Nanobody variants against a CxxC motif-containing protein

Target, a CxxC motif-containing protein from Bacillota: METKNYTCIVCPLSCQIALSIDNDEIIQVTGNTCRRGEEFARNEYKNPVRTLTTVVSLQNSEYRCLPVISDGSISKDKLMECLEFLKNIKVSAPVSGGDVIVEDILSTGVNIIAAKTIK

Starting nanobody, numbered sequentially: EVQLLESGGGEVQPGGSLRLSCAASGFTVSDYVMSWYRQAPGKQREWVSVIDTEGVTGYAESVKGRFTISRDNAKNTLYLQMSSLRAEDTAVYYCAKYAFTPSGYLRAYWGQGTLVTVKP

In silico complex, binder last:
Amino acid sequence: METKNYTCIVCPLSCQIALSIDNDEIIQVTGNTCRRGEEFARNEYKNPVRTLTTVVSLQNSEYRCLPVISDGSISKDKLMECLEFLKNIKVSAPVSGGDVIVEDILSTGVNIIAAKTIK
Amino acid sequence: EVQLLESGGGEVQPGGSLRLSCAASGFTVSDYVMSWYRQAPGKQREWVSVIDTEGVTGYAESVKGRFTISRDNAKNTLYLQMSSLRAEDTAVYYCAKYAFTPSGYLRAYWGQGTLVTVKP
């Protein structure tokens, strides 16, 4: 039996949620004050997700890199592949903050967007 | 008209090798970021490999060391050399071209796919 702890980010209470795990199966969830907190913790264990923040190559600018961020959450186990893929992407200035740089990165359903405007 | 036509799929035993081809027309392969994806039955499509305009490559962790992406500019063809194949590599493999839309963002454009089956 193994315990994984999460801080719930779904509601303002920021519950400390504990999962009890046996043979990769969640057998108990405690510490949540609402069902959304339990769902968050279960999903985080099964399919942990993160916002991706990184840089891509920038051309036609005094700057060599463009900061980018994902416009949604990407599975944690896909983050390294996204980073590897993005090493191959070059974007030309000008770019406005919020511009989609890569649509549906790696078929995740999530876009990569410019985090900064660069003329 | 832009077209991507994959070929070279088939049945192979575990440990075997195949080379997939993606014949491109309507554009020059070396001018674009090109990629391979695959989709196993009942699963979501997953990225396999990428090659950029300078020939720099990237691979998914599950295929690194076993698969090699390359291109032949004279034939305007993208390749995926697969070796040490496993049952988990069974999937439809898709070639993808990355191009900027008129709105200025990068979008993948897909071929029809070629089936690879690794049988025990």

All structures and effects came from computational prediction of the complex, and none was measured.

1. The first mutant combined Y105I and L106I in CDR3. Binder Tyr105 had packed against target Val100 and Glu103, while binder Leu106 lay against target Ile89 and Val102 and formed backbone hydrogen bonds with Ile101 and Glu103. Predicted affinity was about the same, and the starting sequence remained the working design. Both isoleucines only grazed the target, and binder Arg107 lost its salt bridge to target Glu103, so the contacts did not explain the tolerance.

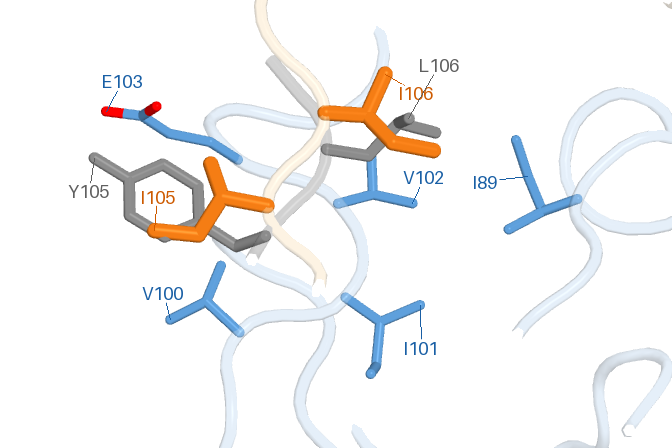
Y105I and L106I near target Ile89 and Val100 to Glu103, with old side chains gray, new ones orange and target residues blue. Dashes in these pictures mark polar contacts in a single prediction; the description keeps to bonds found in a majority of the models.

2. D52T in CDR2 was combined with Y105R and L106I. Besides the same CDR3 pair, this replaced binder Asp52, which had hydrogen-bonded to target Asn88. Predicted affinity was far lower, and the mutant was dropped. It could not be placed reliably on the target. Since L106I had been tolerated in mutant 1, Thr52 or Arg105 was the likelier cause, though neither was isolated.

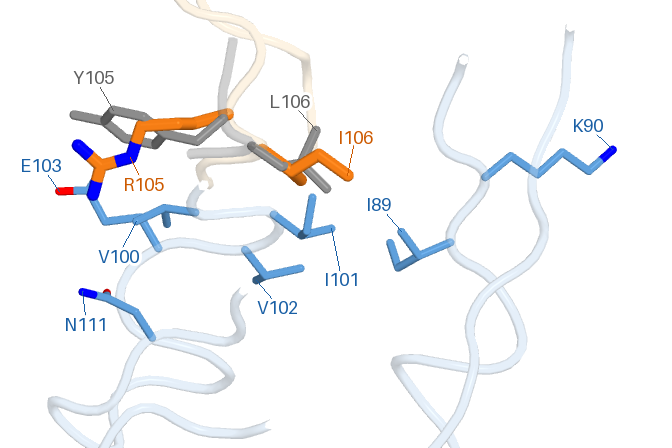
L106I and Y105R with target Ile89, Lys90 and Val100 to Glu103.

3. G104Y and R107N altered CDR3, where Gly104 had brushed target Val100 and Arg107 had formed a salt bridge with target Glu103. The pair gave much lower predicted affinity and was not kept. No dependable binding mode emerged. Loss of the charge pair could have been responsible, as could a large ring in place of a flexible glycine.

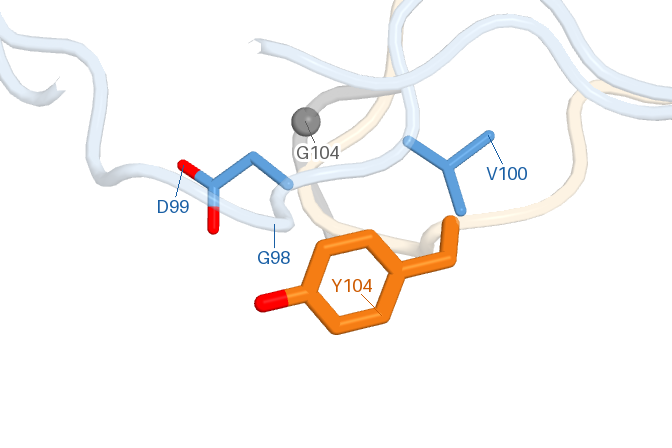
G104Y overlaid on the earlier design's pose, beside target Gly98, Asp99 and Val100.

4. G58E and Y59D put two acidic residues into CDR2. Binder Gly58 and Tyr59 had both lightly touched Glu84 on a target helix, and Gly58 also approached target Asn88. Predicted affinity was lower, so the working design stood. The modelled placement was uncertain, but repulsion between the added carboxylates and target Glu84 was plausible.

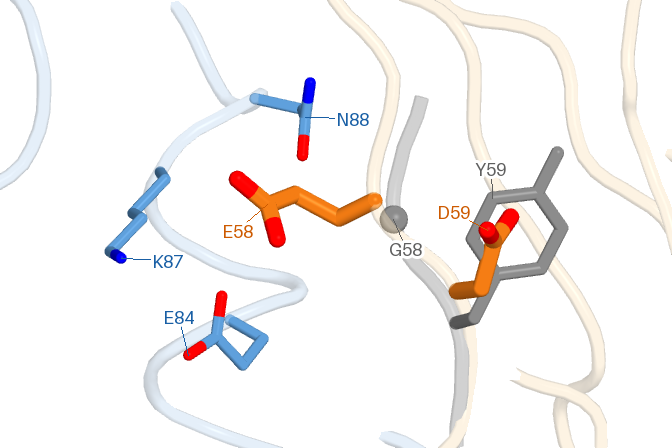
G58E and Y59D with target Glu84, Lys87 and Asn88.

5. F100S removed a CDR3 aromatic ring that had made only marginal contact with target Lys90. This left predicted affinity essentially unchanged, and the mutation was not carried forward. Binder Ser100 had no persistent target contact, suggesting that the ring had contributed little to the interface.

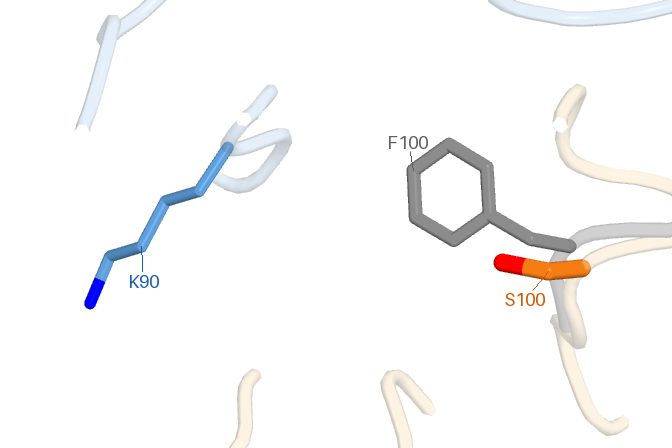
F100S beside target Lys90.

6. T57L in CDR2 accompanied Y98T and G104A in CDR3. Binder Tyr98 had packed against target Phe85, whereas binder Thr57 only skimmed target Glu84 and Asn88, as Gly104 did target Val100. With far lower predicted affinity, the mutant was set aside. Its position on the target was unresolved. Threonine may have been too small to replace the aromatic contact, although the other mutations could also have contributed.

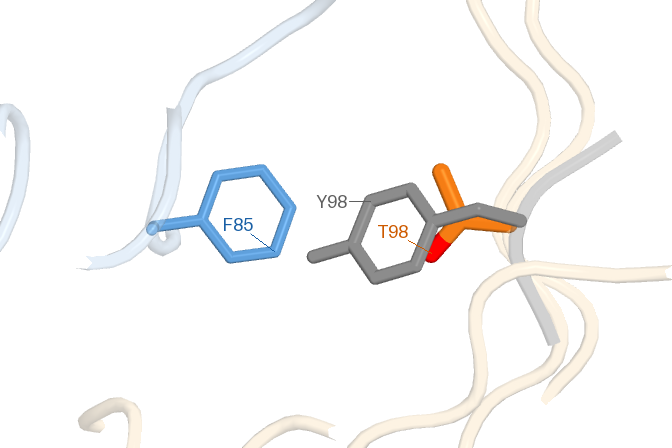
Y98T overlaid on the earlier design's pose, beside target Phe85.

7. Y98W alone enlarged the binder ring that rested on target Phe85. Predicted affinity was much lower, and Tyr98 was retained. No reliable complex was obtained. Aromatic character alone thus appeared insufficient, and the size of tyrosine or its hydroxyl probably mattered.

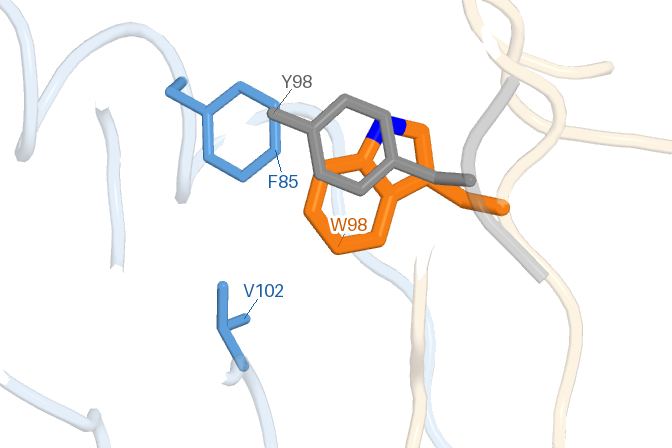
Y98W with target Phe85 and Val102.

8. V56Q in CDR2 was joined by F100W and R107Y in CDR3. The backbone of binder Val56 had hydrogen-bonded to target Asn88, binder Phe100 had grazed target Lys90, and binder Arg107 had paired with target Glu103. The combination was discarded for its far lower predicted affinity. Its binding geometry was uncertain. As in mutant 3, removal of the positive charge at binder position 107 was one possible cause among several.

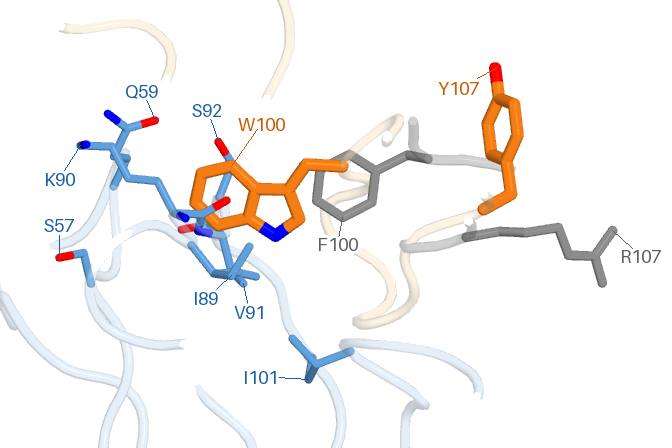
R107Y and F100W overlaid on the earlier design's pose, with target residues including Ile89, Lys90 and Ile101.

9. D52N and V56D changed two CDR2 residues that had hydrogen-bonded to target Asn88, Val56 doing so through its backbone. Predicted affinity was higher, and both mutations entered the working design. Binder Asn52 packed against target Asn88, while Asp56 barely reached it. The contacts did not account for the gain, though moving the negative charge from a packed position to a more peripheral one may have reduced the cost of shedding water.

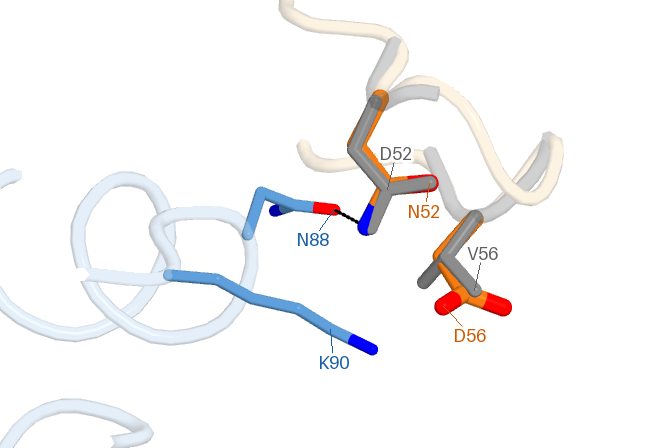
D52N and V56D with target Asn88 and Lys90.

10. Y105K replaced the CDR3 tyrosine, which in the working design lay against target Val100, Ile101 and Glu103. The mutant showed higher predicted affinity and became the working design. Binder Lys105 still packed against target Val100 and Glu103 and added a salt bridge to the latter. Its hydrocarbon stem probably preserved enough packing while its amine complemented the acidic side chain.

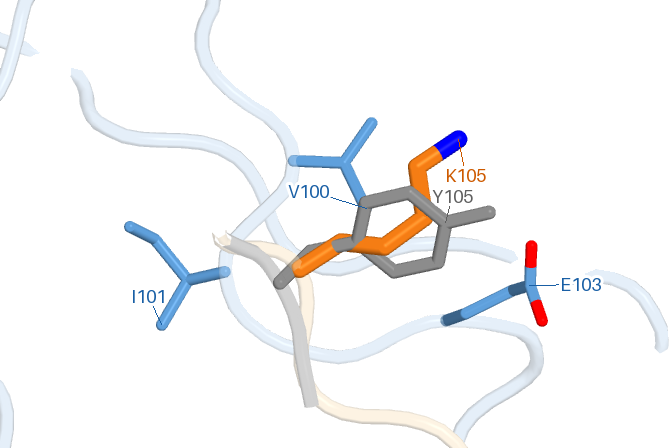
Y105K with target Val100, Ile101 and Glu103.

11. G58H, L106R and R107K were introduced together. Binder Gly58 had sat near target Glu84 and Asn88, binder Leu106 against target Ile89 and Val102, and binder Arg107 in a salt bridge with target Glu103. Predicted affinity was far lower, and none was kept. The complex could not be modelled with confidence. Since lysine preserved the charge at position 107, an arginine facing hydrophobic target residues was a plausible cause, though the effects were not separable.

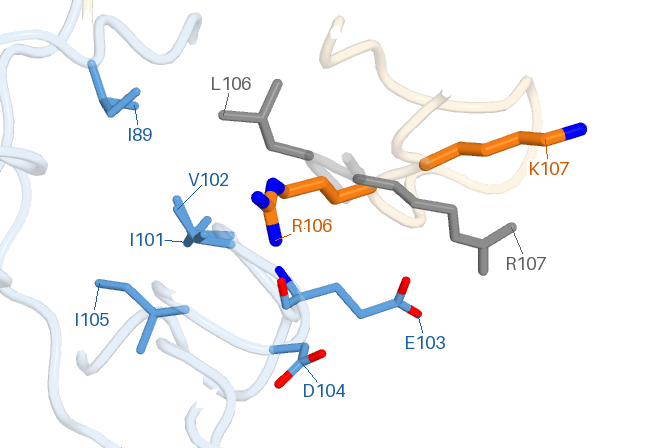
L106R and R107K overlaid on the earlier design's pose, with target Ile89 and Ile101 to Ile105.

12. V50Y and T57V in CDR2 were combined with G104Y. Binder Val50 had packed against target Phe85 and Asn88, while Thr57 lightly touched the same helix and Gly104 brushed target Val100. Much lower predicted affinity left the working design unchanged. The mutant had no well-defined placement. Either new tyrosine might have crowded a site previously occupied by a small residue.

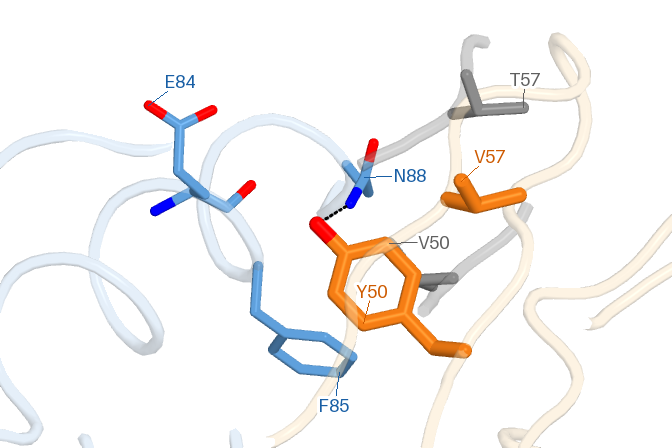
V50Y and T57V with target Glu84, Phe85 and Asn88.

13. N52Q lengthened a CDR2 side chain by one methylene group. In the working design, binder Asn52 packed against target Asn88 and hydrogen-bonded to its backbone. Predicted affinity came out far lower, so Asn52 stayed. No trustworthy pose was found. Because the amide was conserved, the result suggested a tight requirement for length and geometry.

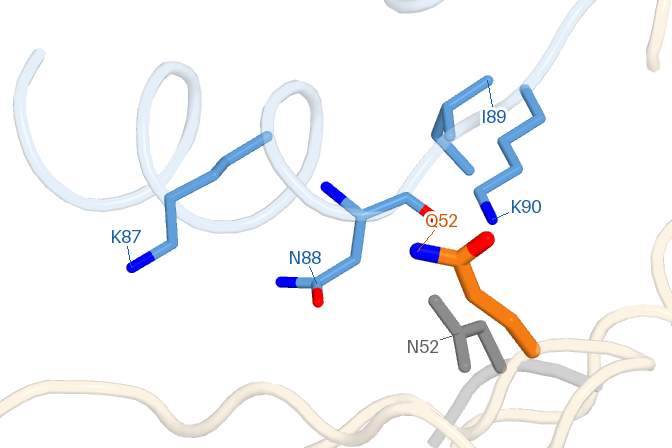
N52Q with target Lys87, Asn88, Ile89 and Lys90.

14. Y59R and Y98W replaced two binder tyrosines, the first in slight contact with target Glu84 and the second packed against target Phe85. This mutant had much lower predicted affinity and was not adopted. Binder Arg59 formed a salt bridge with target Glu84, and binder Trp98 contacted target Phe85 and Val102. These contacts did not explain the loss, but mutant 7 pointed to the tryptophan.

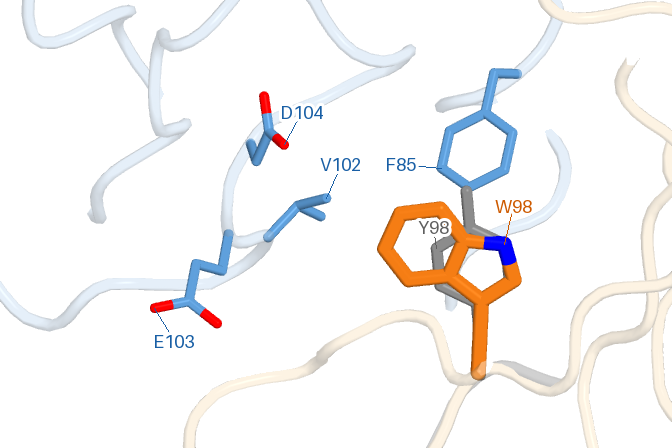
Y98W with target Phe85, Val102, Glu103 and Asp104.

15. D56N and G58S in CDR2 were paired with K105T in CDR3. Binder Asp56 and Gly58 had only skimmed the target helix around Asn88, while binder Lys105 had formed a salt bridge with target Glu103. Predicted affinity was higher, and all three joined the working design. Binder Ser58 hydrogen-bonded to target Asn88 and the Glu84 backbone, while Asn56 remained peripheral. Binder Thr105 kept the packing against target Val100 and Glu103 and hydrogen-bonded to the Val100 backbone. The short hydroxyl side chains may have outweighed the loss of the salt bridge and of packing between binder Glu54 and target Lys90, but no single mutation could be credited.

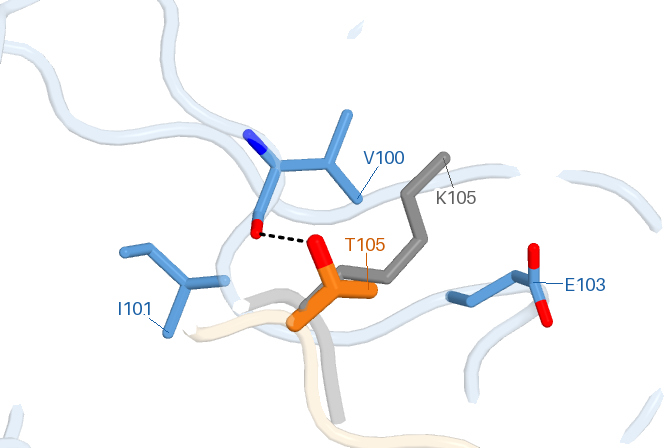
K105T with target Val100, Ile101 and Glu103.

16. L106Y and R107S replaced the CDR3 leucine that lay against target Ile89 and Val102 and the arginine that paired with target Glu103. Predicted affinity was far lower, and the working design was retained. Binder Tyr106 kept the packing and backbone hydrogen bonds and added a hydrogen bond to the backbone of target Lys90. Binder Ser107 hydrogen-bonded to target Glu103. That neutral bond may have been a poor substitute for the salt bridge, or the larger ring may have fitted less well.

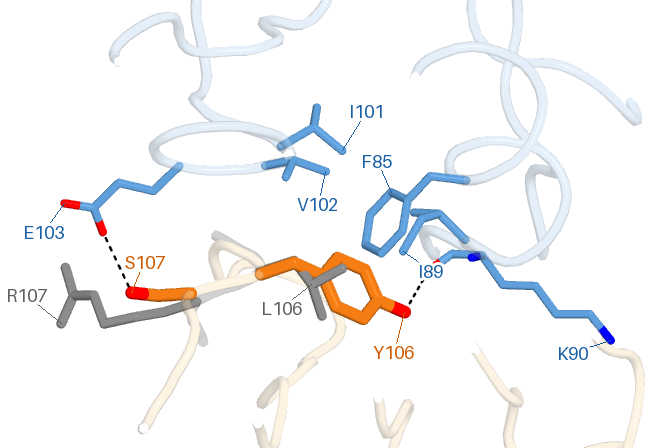
L106Y and R107S with target Phe85, Ile89, Lys90 and Ile101 to Glu103.

Mutant 15 was the best design overall. It differed from the start by D52N, V56N, G58S and Y105T, and had far higher predicted affinity and a confidently modelled interface.

Final sequence: EVQLLESGGGEVQPGGSLRLSCAASGFTVSDYVMSWYRQAPGKQREWVSVINTEGNTSYAESVKGRFTISRDNAKNTLYLQMSSLRAEDTAVYYCAKYAFTPSGTLRAYWGQGTLVTVKP

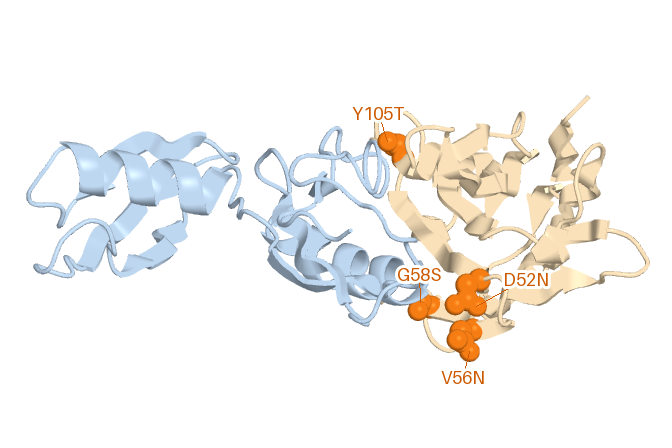
The final complex, with the target pale blue, the binder pale orange and side chains that differ from the start as orange spheres.

Along the target helix from Glu81 to Asn88, the predictions favored hydrophobic packing beside compact polar residues. Binder Trp47, Val50 and Tyr98 gathered around target Phe85, while binder Asn52 and Ser58 presented a short amide and a small hydroxyl to target Asn88. Framework Tyr37 and Ala60 contacted target Leu106 and Glu81, respectively, and binder Glu54 formed a salt bridge with target Lys90, although these positions, like Trp47, were never varied.

Along the target loop from Val100 to Glu103, the predictions favored threonine or lysine at binder position 105, leucine at 106 for packing and backbone pairing, and arginine at 107 opposite target Glu103. They most directly disfavored tryptophan at binder position 98 and glutamine at 52. On the weaker evidence of combined mutations, they also disfavored acidic residues at 58 and 59, tyrosine at 50 or 104, arginine or tyrosine at 106, and replacement of Arg107.